# Minibinder mutations against a bacterial transposase IS200-like domain-containing protein

Target sequence: MRYRRFYQTGGTYFFTVVADKRQKILTDETVRSALRQAVMTVRERYPFEIEAWVLMPDHLHTIWCLPENDAAYSERWRQIKRYSQYLIGGECRLWQKRFWEHTIRDETDFIHHFNYLHFNPVKHGYVGQVSDWPFSTFHRYVKQGIYPKHWGGSNVDFSIKYDE

Starting binder: MPDFIFFILFFRRARRFLRYKKNRKVPVKDLARFKSFFRKNAKYFNPAQKRWMREILERMEKAI

Here is the predicted structure of the unmutated complex.
Amino acid sequence: MRYRRFYQTGGTYFFTVVADKRQKILTDETVRSALRQAVMTVRERYPFEIEAWVLMPDHLHTIWCLPENDAAYSERWRQIKRYSQYLIGGECRLWQKRFWEHTIRDETDFIHHFNYLHFNPVKHGYVGQVSDWPFSTFHRYVKQGIYPKHWGGSNVDFSIKYDE
Amino acid sequence: MPDFIFFILFFRRARRFLRYKKNRKVPVKDLARFKSFFRKNAKYFNPAQKRWMREILERMEKAI
């Protein structure tokens, strides 16, 4: 079946967002809680769907699907960064100002980024198995039968490169 | 071909379809496309995936 017109949605985007100075703080409970709350709050006002996410100590990846006729992902990130910074408090900047975006072109492109995202903790050497990393959508998709639990061994090939 | 790839594609398509149908009826033609995809690719799915796919198809049928 073709993925086409009866899906009247906006674009699908892959993001990389980086902690300021690449500080390894994004997996800290306080930061994770603030980020979760900021995302929830922004989604109430500026709807979007989160297809997948992974949180690394110094950066994150996520795939969003925005509503039809809505490409305002930059405003959503501005609000998320602003609110998460507010919730954390203090004087230290949490986020780099810049983020990276890739517009997902088709289903093959989606699959590549979906797998790349979930494999990221092994790619960066934080764990030997994808299932050992708690800060991603992987476990949700294992429960749903989408990934086998032991997916993501050394035989996963990625030709995609991003500044991470 | 790994069975999880076919399931990822079906799941994403169905989930997006259901997400954006709140005030719209599901066209019979589109439901038939999802049923055909399931039938043609069933051999690539494990029992839990098949259960999930049937539940999704039932929800679509109720929305026509």

None of these binders has been made or assayed; all structures and binding effects are computed predictions.

## F11L

The first candidate trades the binder's aromatic F11, in helix 1, for leucine. The starting design has no reliable docked position, so F11 has no assignable contacts. The F11L variant is predicted to bind worse and is dropped. Its placement is also uncertain, leaving no contacts to explain the result.

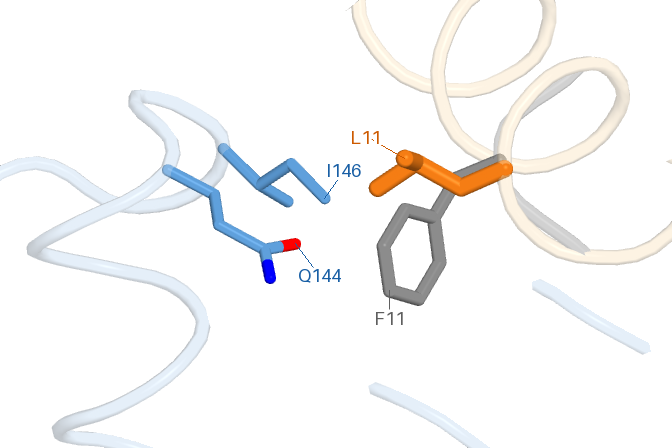
F11L near target Q144 and I146, with the old binder overlaid on the new pose; the old side chain is gray, the new one orange and target residues blue. Only one of the repeated predictions is pictured each time, with dashes for its possible hydrogen bonds; the description keeps to bonds found in a majority of the models.

## I8L, R19Y and Y20F

All three mutations lie in helix 1 of the starting design, whose contacts remain unknown. Going by the prediction, the set is likely an improvement, and it becomes the baseline.

The binder now docks in a defined way. Its L8 rests against target F110, F114 and I146. Its Y19 lies along target R43, P47, F48 and E49, with a hydrogen bond to the F48 backbone, while its F20 meets target T9, E49, C65, L66 and P67. Burying nonpolar surface at two separate patches plausibly anchors the helix, though no single mutation can be credited.

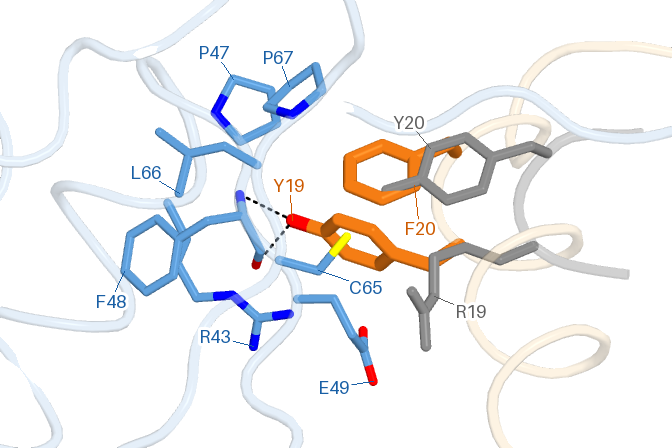
Y20F and R19Y with target R43, P47, F48, E49, C65, L66 and P67.

## I5L, R13W and R15Y

In helix 1, binder I5 touches target I111. Binder R13 pairs with target E107, contacts Y3 and sits near the like-charged R4. Binder R15 forms a salt bridge with target E49 and a hydrogen bond with Y141. With these mutations, the predicted hold on the target loosens greatly, and the baseline stays.

The candidate no longer settles into a dependable position. Removing two partners for the target's glutamates is a plausible cause, but the three changes cannot be separated.

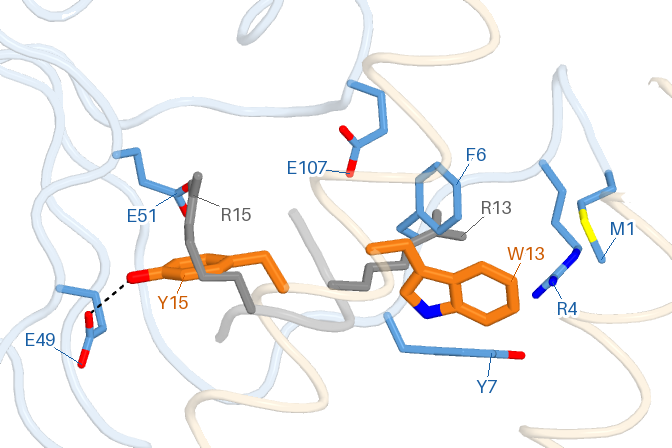
R13W and R15Y with target R4, F6, Y7, E49, E51 and E107.

## R12F

Binder R12, in helix 1, makes a salt bridge with target E51, hydrogen-bonds to T12 and leans on F110. Swapping in R12F is expected to leave an about equally good binder, so R12 is retained.

The new ring contacts target E51, F110, F114 and Y141, and target I111 passes from binder L9 to L8. Added aromatic packing may offset the lost polar bonds at this border between acidic and hydrophobic surface.

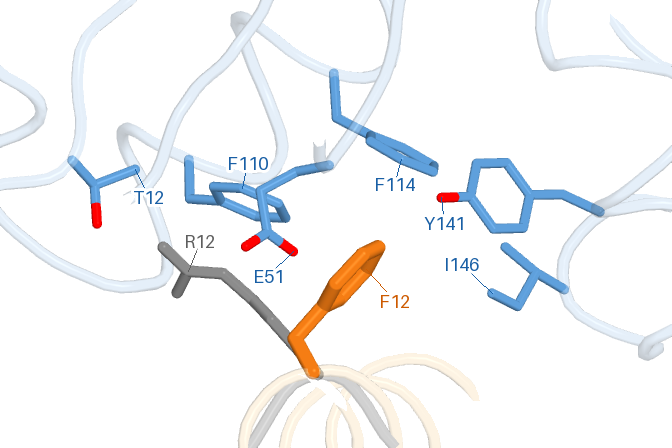
R12F with target T12, E51, F110, F114, Y141 and I146.

## I5R

Binder I5, early in helix 1, sits against target I111. The predicted effect of I5R on affinity is beneficial, and this candidate becomes the baseline.

The arginine touches the same target residue and gains no new partner, so contacts do not explain the gain. The position may be exposed enough to suit a polar tip on a long hydrocarbon stem.

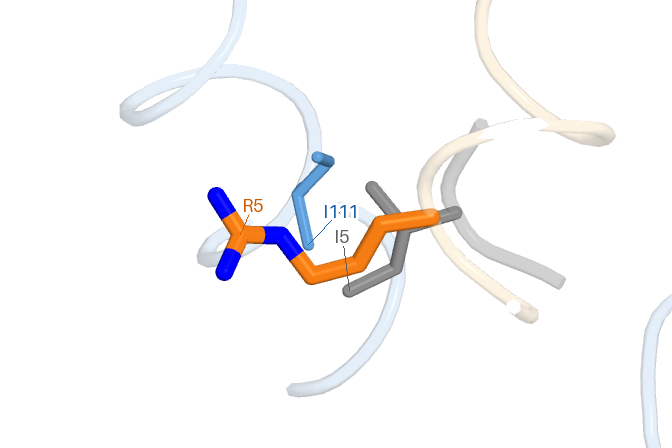
I5R beside target I111.

## A48T

Binder A48, in helix 3, only grazes target K143, Q144 and G145. The A48T variant is predicted to bind far better and takes over as the baseline.

Threonine makes real contact with target Q144 and G145. Binder R16 also gains contact with target E49 and a salt bridge with E51, while binder F11 leaves target I146 and binder N46 loses a hydrogen bond to the target's G145 backbone. The slightly larger side chain may fill a gap and reseat the whole binder.

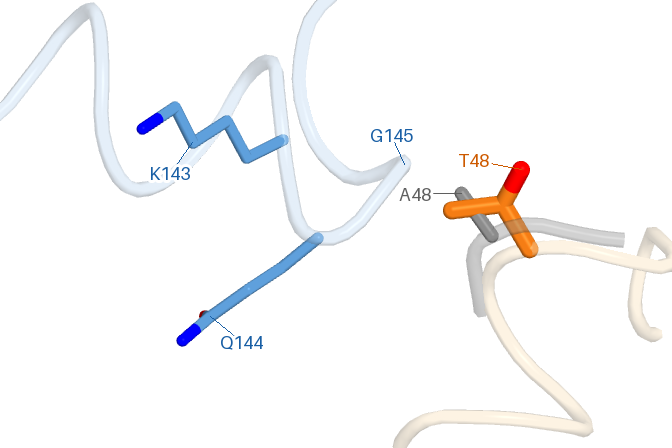
A48T with target K143, Q144 and G145.

## L9R

Binder L9, in helix 1, lies against target E107 and I111. L9R is likely a setback for predicted binding and is not kept.

The arginine forms a salt bridge with target E107 but gives up I111, and binder R16 shifts from target E49 and E51 toward T9. A solvent-exposed ion pair may be a poor trade for leucine's nonpolar fit.

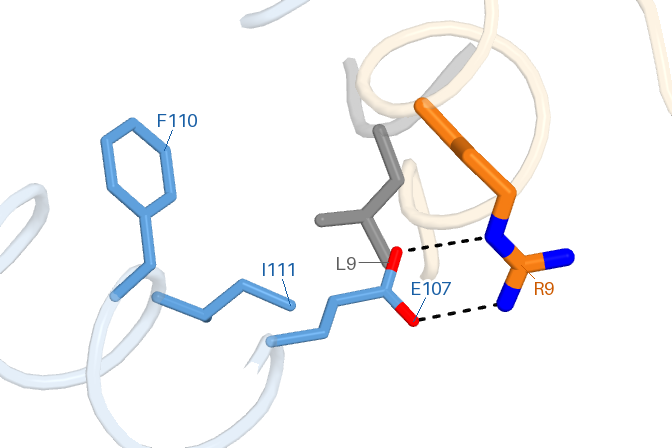
L9R with target E107, F110 and I111.

## R16M, F20H and D30N

In helix 1, binder R16 touches target E49, E51 and C65, pairing with the charge of E51. Binder F20 contacts target T9, F48, E49 and C65 through P67. Binder D30, in helix 2, just brushes target F6. With these mutations, the modelled hold loosens sharply, and the baseline stands.

Methionine keeps the same neighbors without the salt bridge. Histidine retains only target T9, C65 and P67, and binder N30 has no lasting contact. The lost charge and the smaller, more polar ring could both contribute.

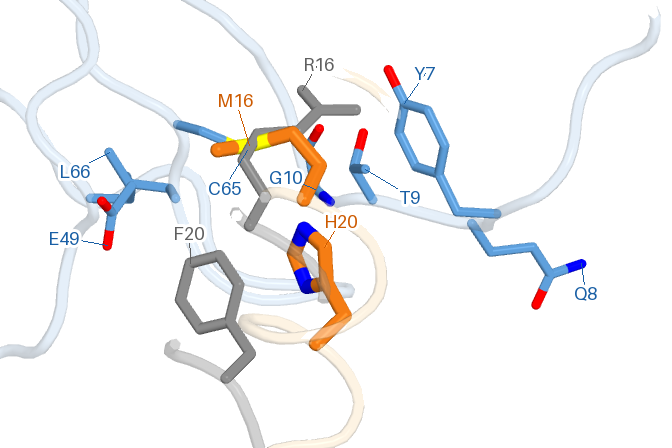
F20H and R16M with target Y7, T9, E49, C65 and L66.

## R13Y and F34V

In this baseline, binder R13 in helix 1 only skims target Y3 and E107, and binder F34 in helix 2 has no persistent partner. Swapping in R13Y and F34V is predicted to leave a much weaker binder, so neither is adopted.

Both gain contacts: tyrosine meets target Y3 and F6 and hydrogen-bonds to E107, and valine touches target F6. However, binder L8 loses target I111, and binder R16 loses target E49 and E51. Gains at the edge may come at the expense of how helix 1 sits.

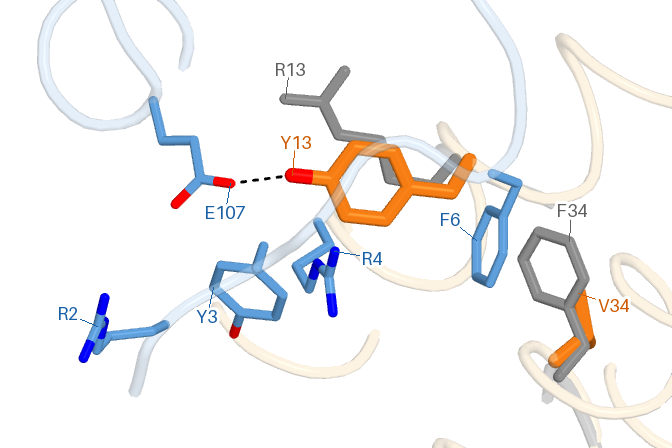
R13Y and F34V with target Y3, R4, F6 and E107.

## F10Y

Binder F10, in helix 1, has no consistent contact with the target. The expected effect of F10Y on affinity is detrimental, and F10 stays.

Tyrosine finds no partner either, so the interface offers no explanation. The added hydroxyl might disturb the binder's own packing.

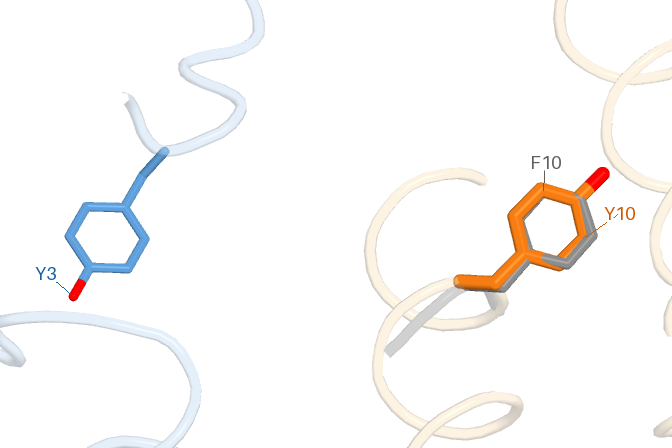
F10Y near target Y3.

## L8R, F10T and K21D

Binder L8 nestles among target F110, I111, F114 and I146. Binder F10 and K21, also in helix 1, make no regular target contact. This variant is predicted to bind far worse and is dropped.

It cannot be placed on the target with confidence. Pushing a charge into the hydrophobic patch is the obvious suspect, although threonine and aspartate also favor helices less than the residues they replace.

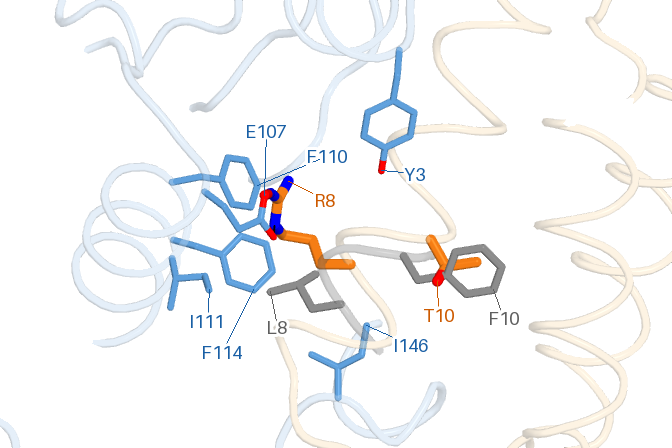
L8R and F10T with target Y3, E107, F110, I111, F114 and I146.

## F20W

The ring of binder F20 sits among target T9, F48, E49, C65, L66 and P67. By the prediction, F20W is likely a major setback, and the baseline is unchanged.

Tryptophan adds target Y7 and P47 but loses E49. Binder L8, R16 and Y19 lose target I111, E49 and R43, respectively. The larger ring probably fits only by displacing the helix.

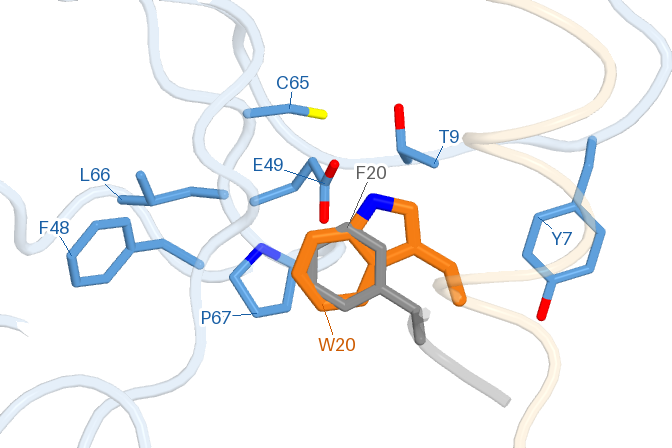
F20W with target Y7, T9, F48, E49, C65, L66 and P67.

## L9F, F10L and D30E

Binder L9 touches target E107 and I111, binder F10 has no stable partner, and binder D30 is at the fringe of target F6. With these mutations, the computed hold loosens greatly, so they are discarded.

The new glutamate reaches target F6 and Y7, while the new leucine stays off the interface. Phenylalanine at position 9 keeps only target E107, and binder R16 loses target E49 and E51. The resemblance to L9R suggests that leucine's shape matters, though the other mutations may share the blame.

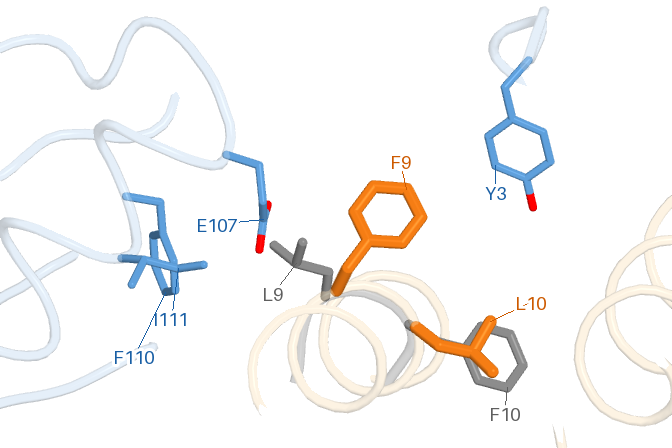
L9F and F10L with target Y3, E107, F110 and I111.

## R33E

Binder R33, in helix 2, rests on target F6. Swapping in R33E is expected to leave a far weaker binder, and R33 is kept.

The glutamate leaves target F6 for a salt bridge with target R4. Meanwhile, binder L8 loses target I111, and binder R16 loses target E49 and E51. The new pairing may draw the binder out of its better alignment.

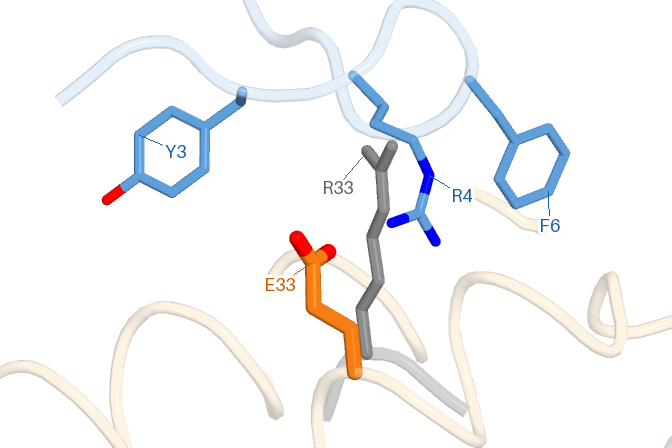
R33E with target Y3, R4 and F6.

## F4A and R5Q

At the start of helix 1, binder F4 touches target I146 and binder R5 touches target I111. The predicted effect of the pair on affinity is beneficial, making this candidate the baseline.

Both replacements keep those partners, and binder T48 loses target G145, so contacts do not account for the gain. Less bulk may let this end of the helix settle, but neither mutation is tested alone.

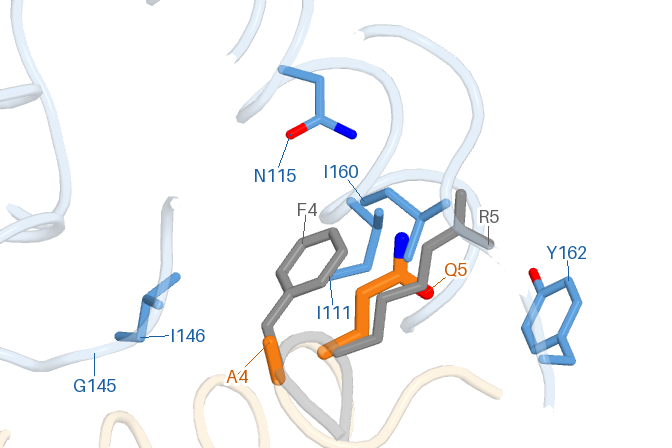
F4A and R5Q with target I111, N115, G145 and I146.

## R15H and Y19L

Binder R15 pairs with target E49 and hydrogen-bonds to Y141 and the I50 backbone, despite the nearby positive charge of target R140. One turn along helix 1, binder Y19 covers target R43 and P47 through E49 and hydrogen-bonds to the F48 backbone. The double variant is predicted to bind far worse and is dropped.

Histidine makes no sustained contact, leucine keeps only target E49, and binder F20 loses target P47 and F48. The shorter side chains apparently cannot rebuild this polar network, although their individual costs are unknown.

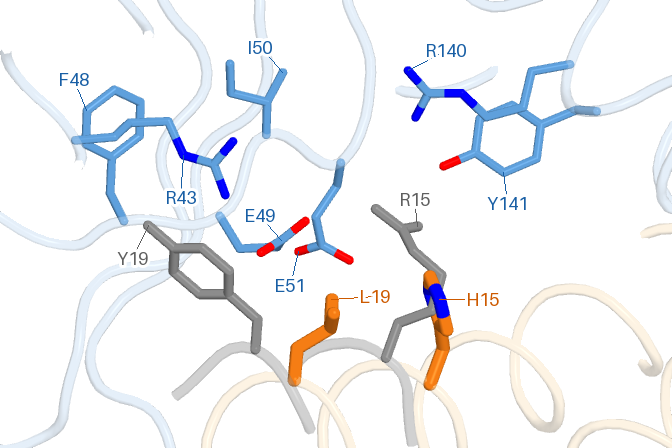
Y19L and R15H with target R43, F48, E49, I50, R140 and Y141.

## R13K

Binder R13 now forms a salt bridge with target E107. R13K is likely a wash for predicted affinity, and the baseline keeps its arginine.

Lysine preserves the bridge and adds target Y3, while binder F11 loses target Q144. Either flexible, positively charged side chain seems to serve here.

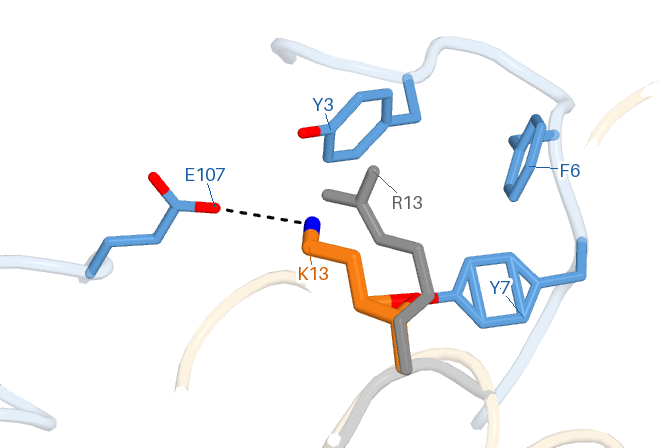
R13K with target Y3, F6, Y7 and E107.

## F6Q, A42F and W52A

Binder F6 in helix 1 and A42 in helix 2 have no enduring target contacts. Binder W52, in helix 3, lies against target Q144 and hydrogen-bonds to the K143 backbone. With these mutations, the predicted hold loosens, and the baseline remains.

Alanine still touches target Q144 but lacks the hydrogen bond, and the other two positions stay off the interface. Binder Y19 and F20 both lose target P47. Losing the tryptophan is a plausible cause, though effects on the binder's fold cannot be excluded.

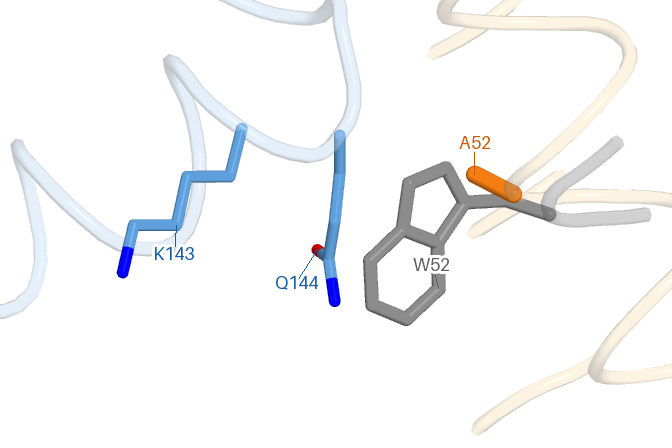
W52A with target K143 and Q144.

## Q5R, F7Q and R16Q

Along helix 1, binder Q5 touches target I111, binder F7 touches target I146, and binder R16 touches target E51 and C65. Swapping in these mutations is predicted to leave a much weaker binder, so the baseline stays.

Binder R5 adds a hydrogen bond to target T108, and binder Q16 forms others with target Y7 and E51, but binder Q7 scarcely reaches target I146. The new bonds probably do not repay the lost aromatic contact and the lost charge beside target E51. Arginine at position 5 helped earlier, making it a less likely cause.

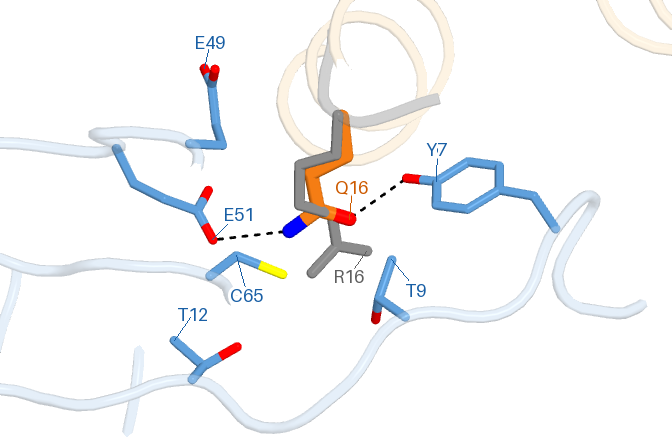
R16Q with target Y7, T9, T12, E49, E51 and C65.

## What the target wants from a binder

The best design carries F4A, I5Q, I8L, R19Y, Y20F and A48T. It docks confidently and is predicted to bind far better than the start.

Final binder: MPDAQFFLLFFRRARRFLYFKKNRKVPVKDLARFKSFFRKNAKYFNPTQKRWMREILERMEKAI

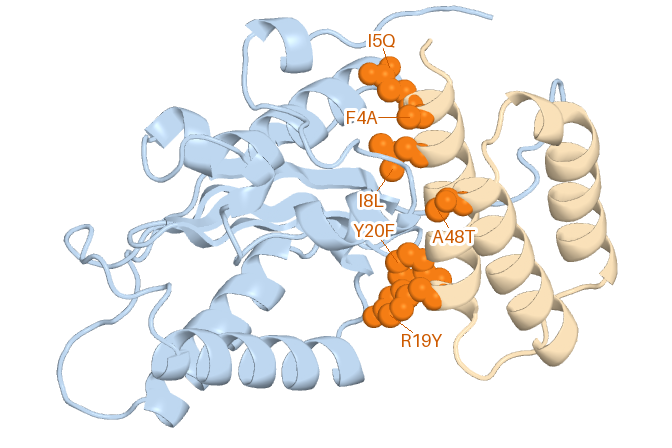
The final complex, with the target pale blue, the binder pale orange and side chains that differ from the start as orange spheres.

The predictions favor a first helix anchored at two patches. At one, binder F7, L8 and L9 supply nonpolar side chains to the target surface around F110, I111, F114 and I146, with alanine and glutamine accepted at binder positions 4 and 5. At the other, binder Y19 hydrogen-bonds to the target's F48 backbone and a phenylalanine-sized ring at position 20 fits beside target C65 through P67.

Between them, binder R12, R13, R15 and R16 face target E49, E51 and E107. Position 13 also accepts lysine, and position 12 phenylalanine. In helix 3, threonine at position 48 gives the largest predicted gain of any single mutation, and binder Q49 and W52 hydrogen-bond to the target backbone at G145 and K143. In helix 2, binder R33 and F34 rest on target F6.

The predictions argue against arginine at binder position 9, tyrosine at 10, tryptophan at 20 and glutamate at 33. Less certainly, since these come only in combinations, they disfavor a charge at position 8 and replacing R15 or R16. A new salt bridge or extra edge contact is not favored when it unseats helix 1.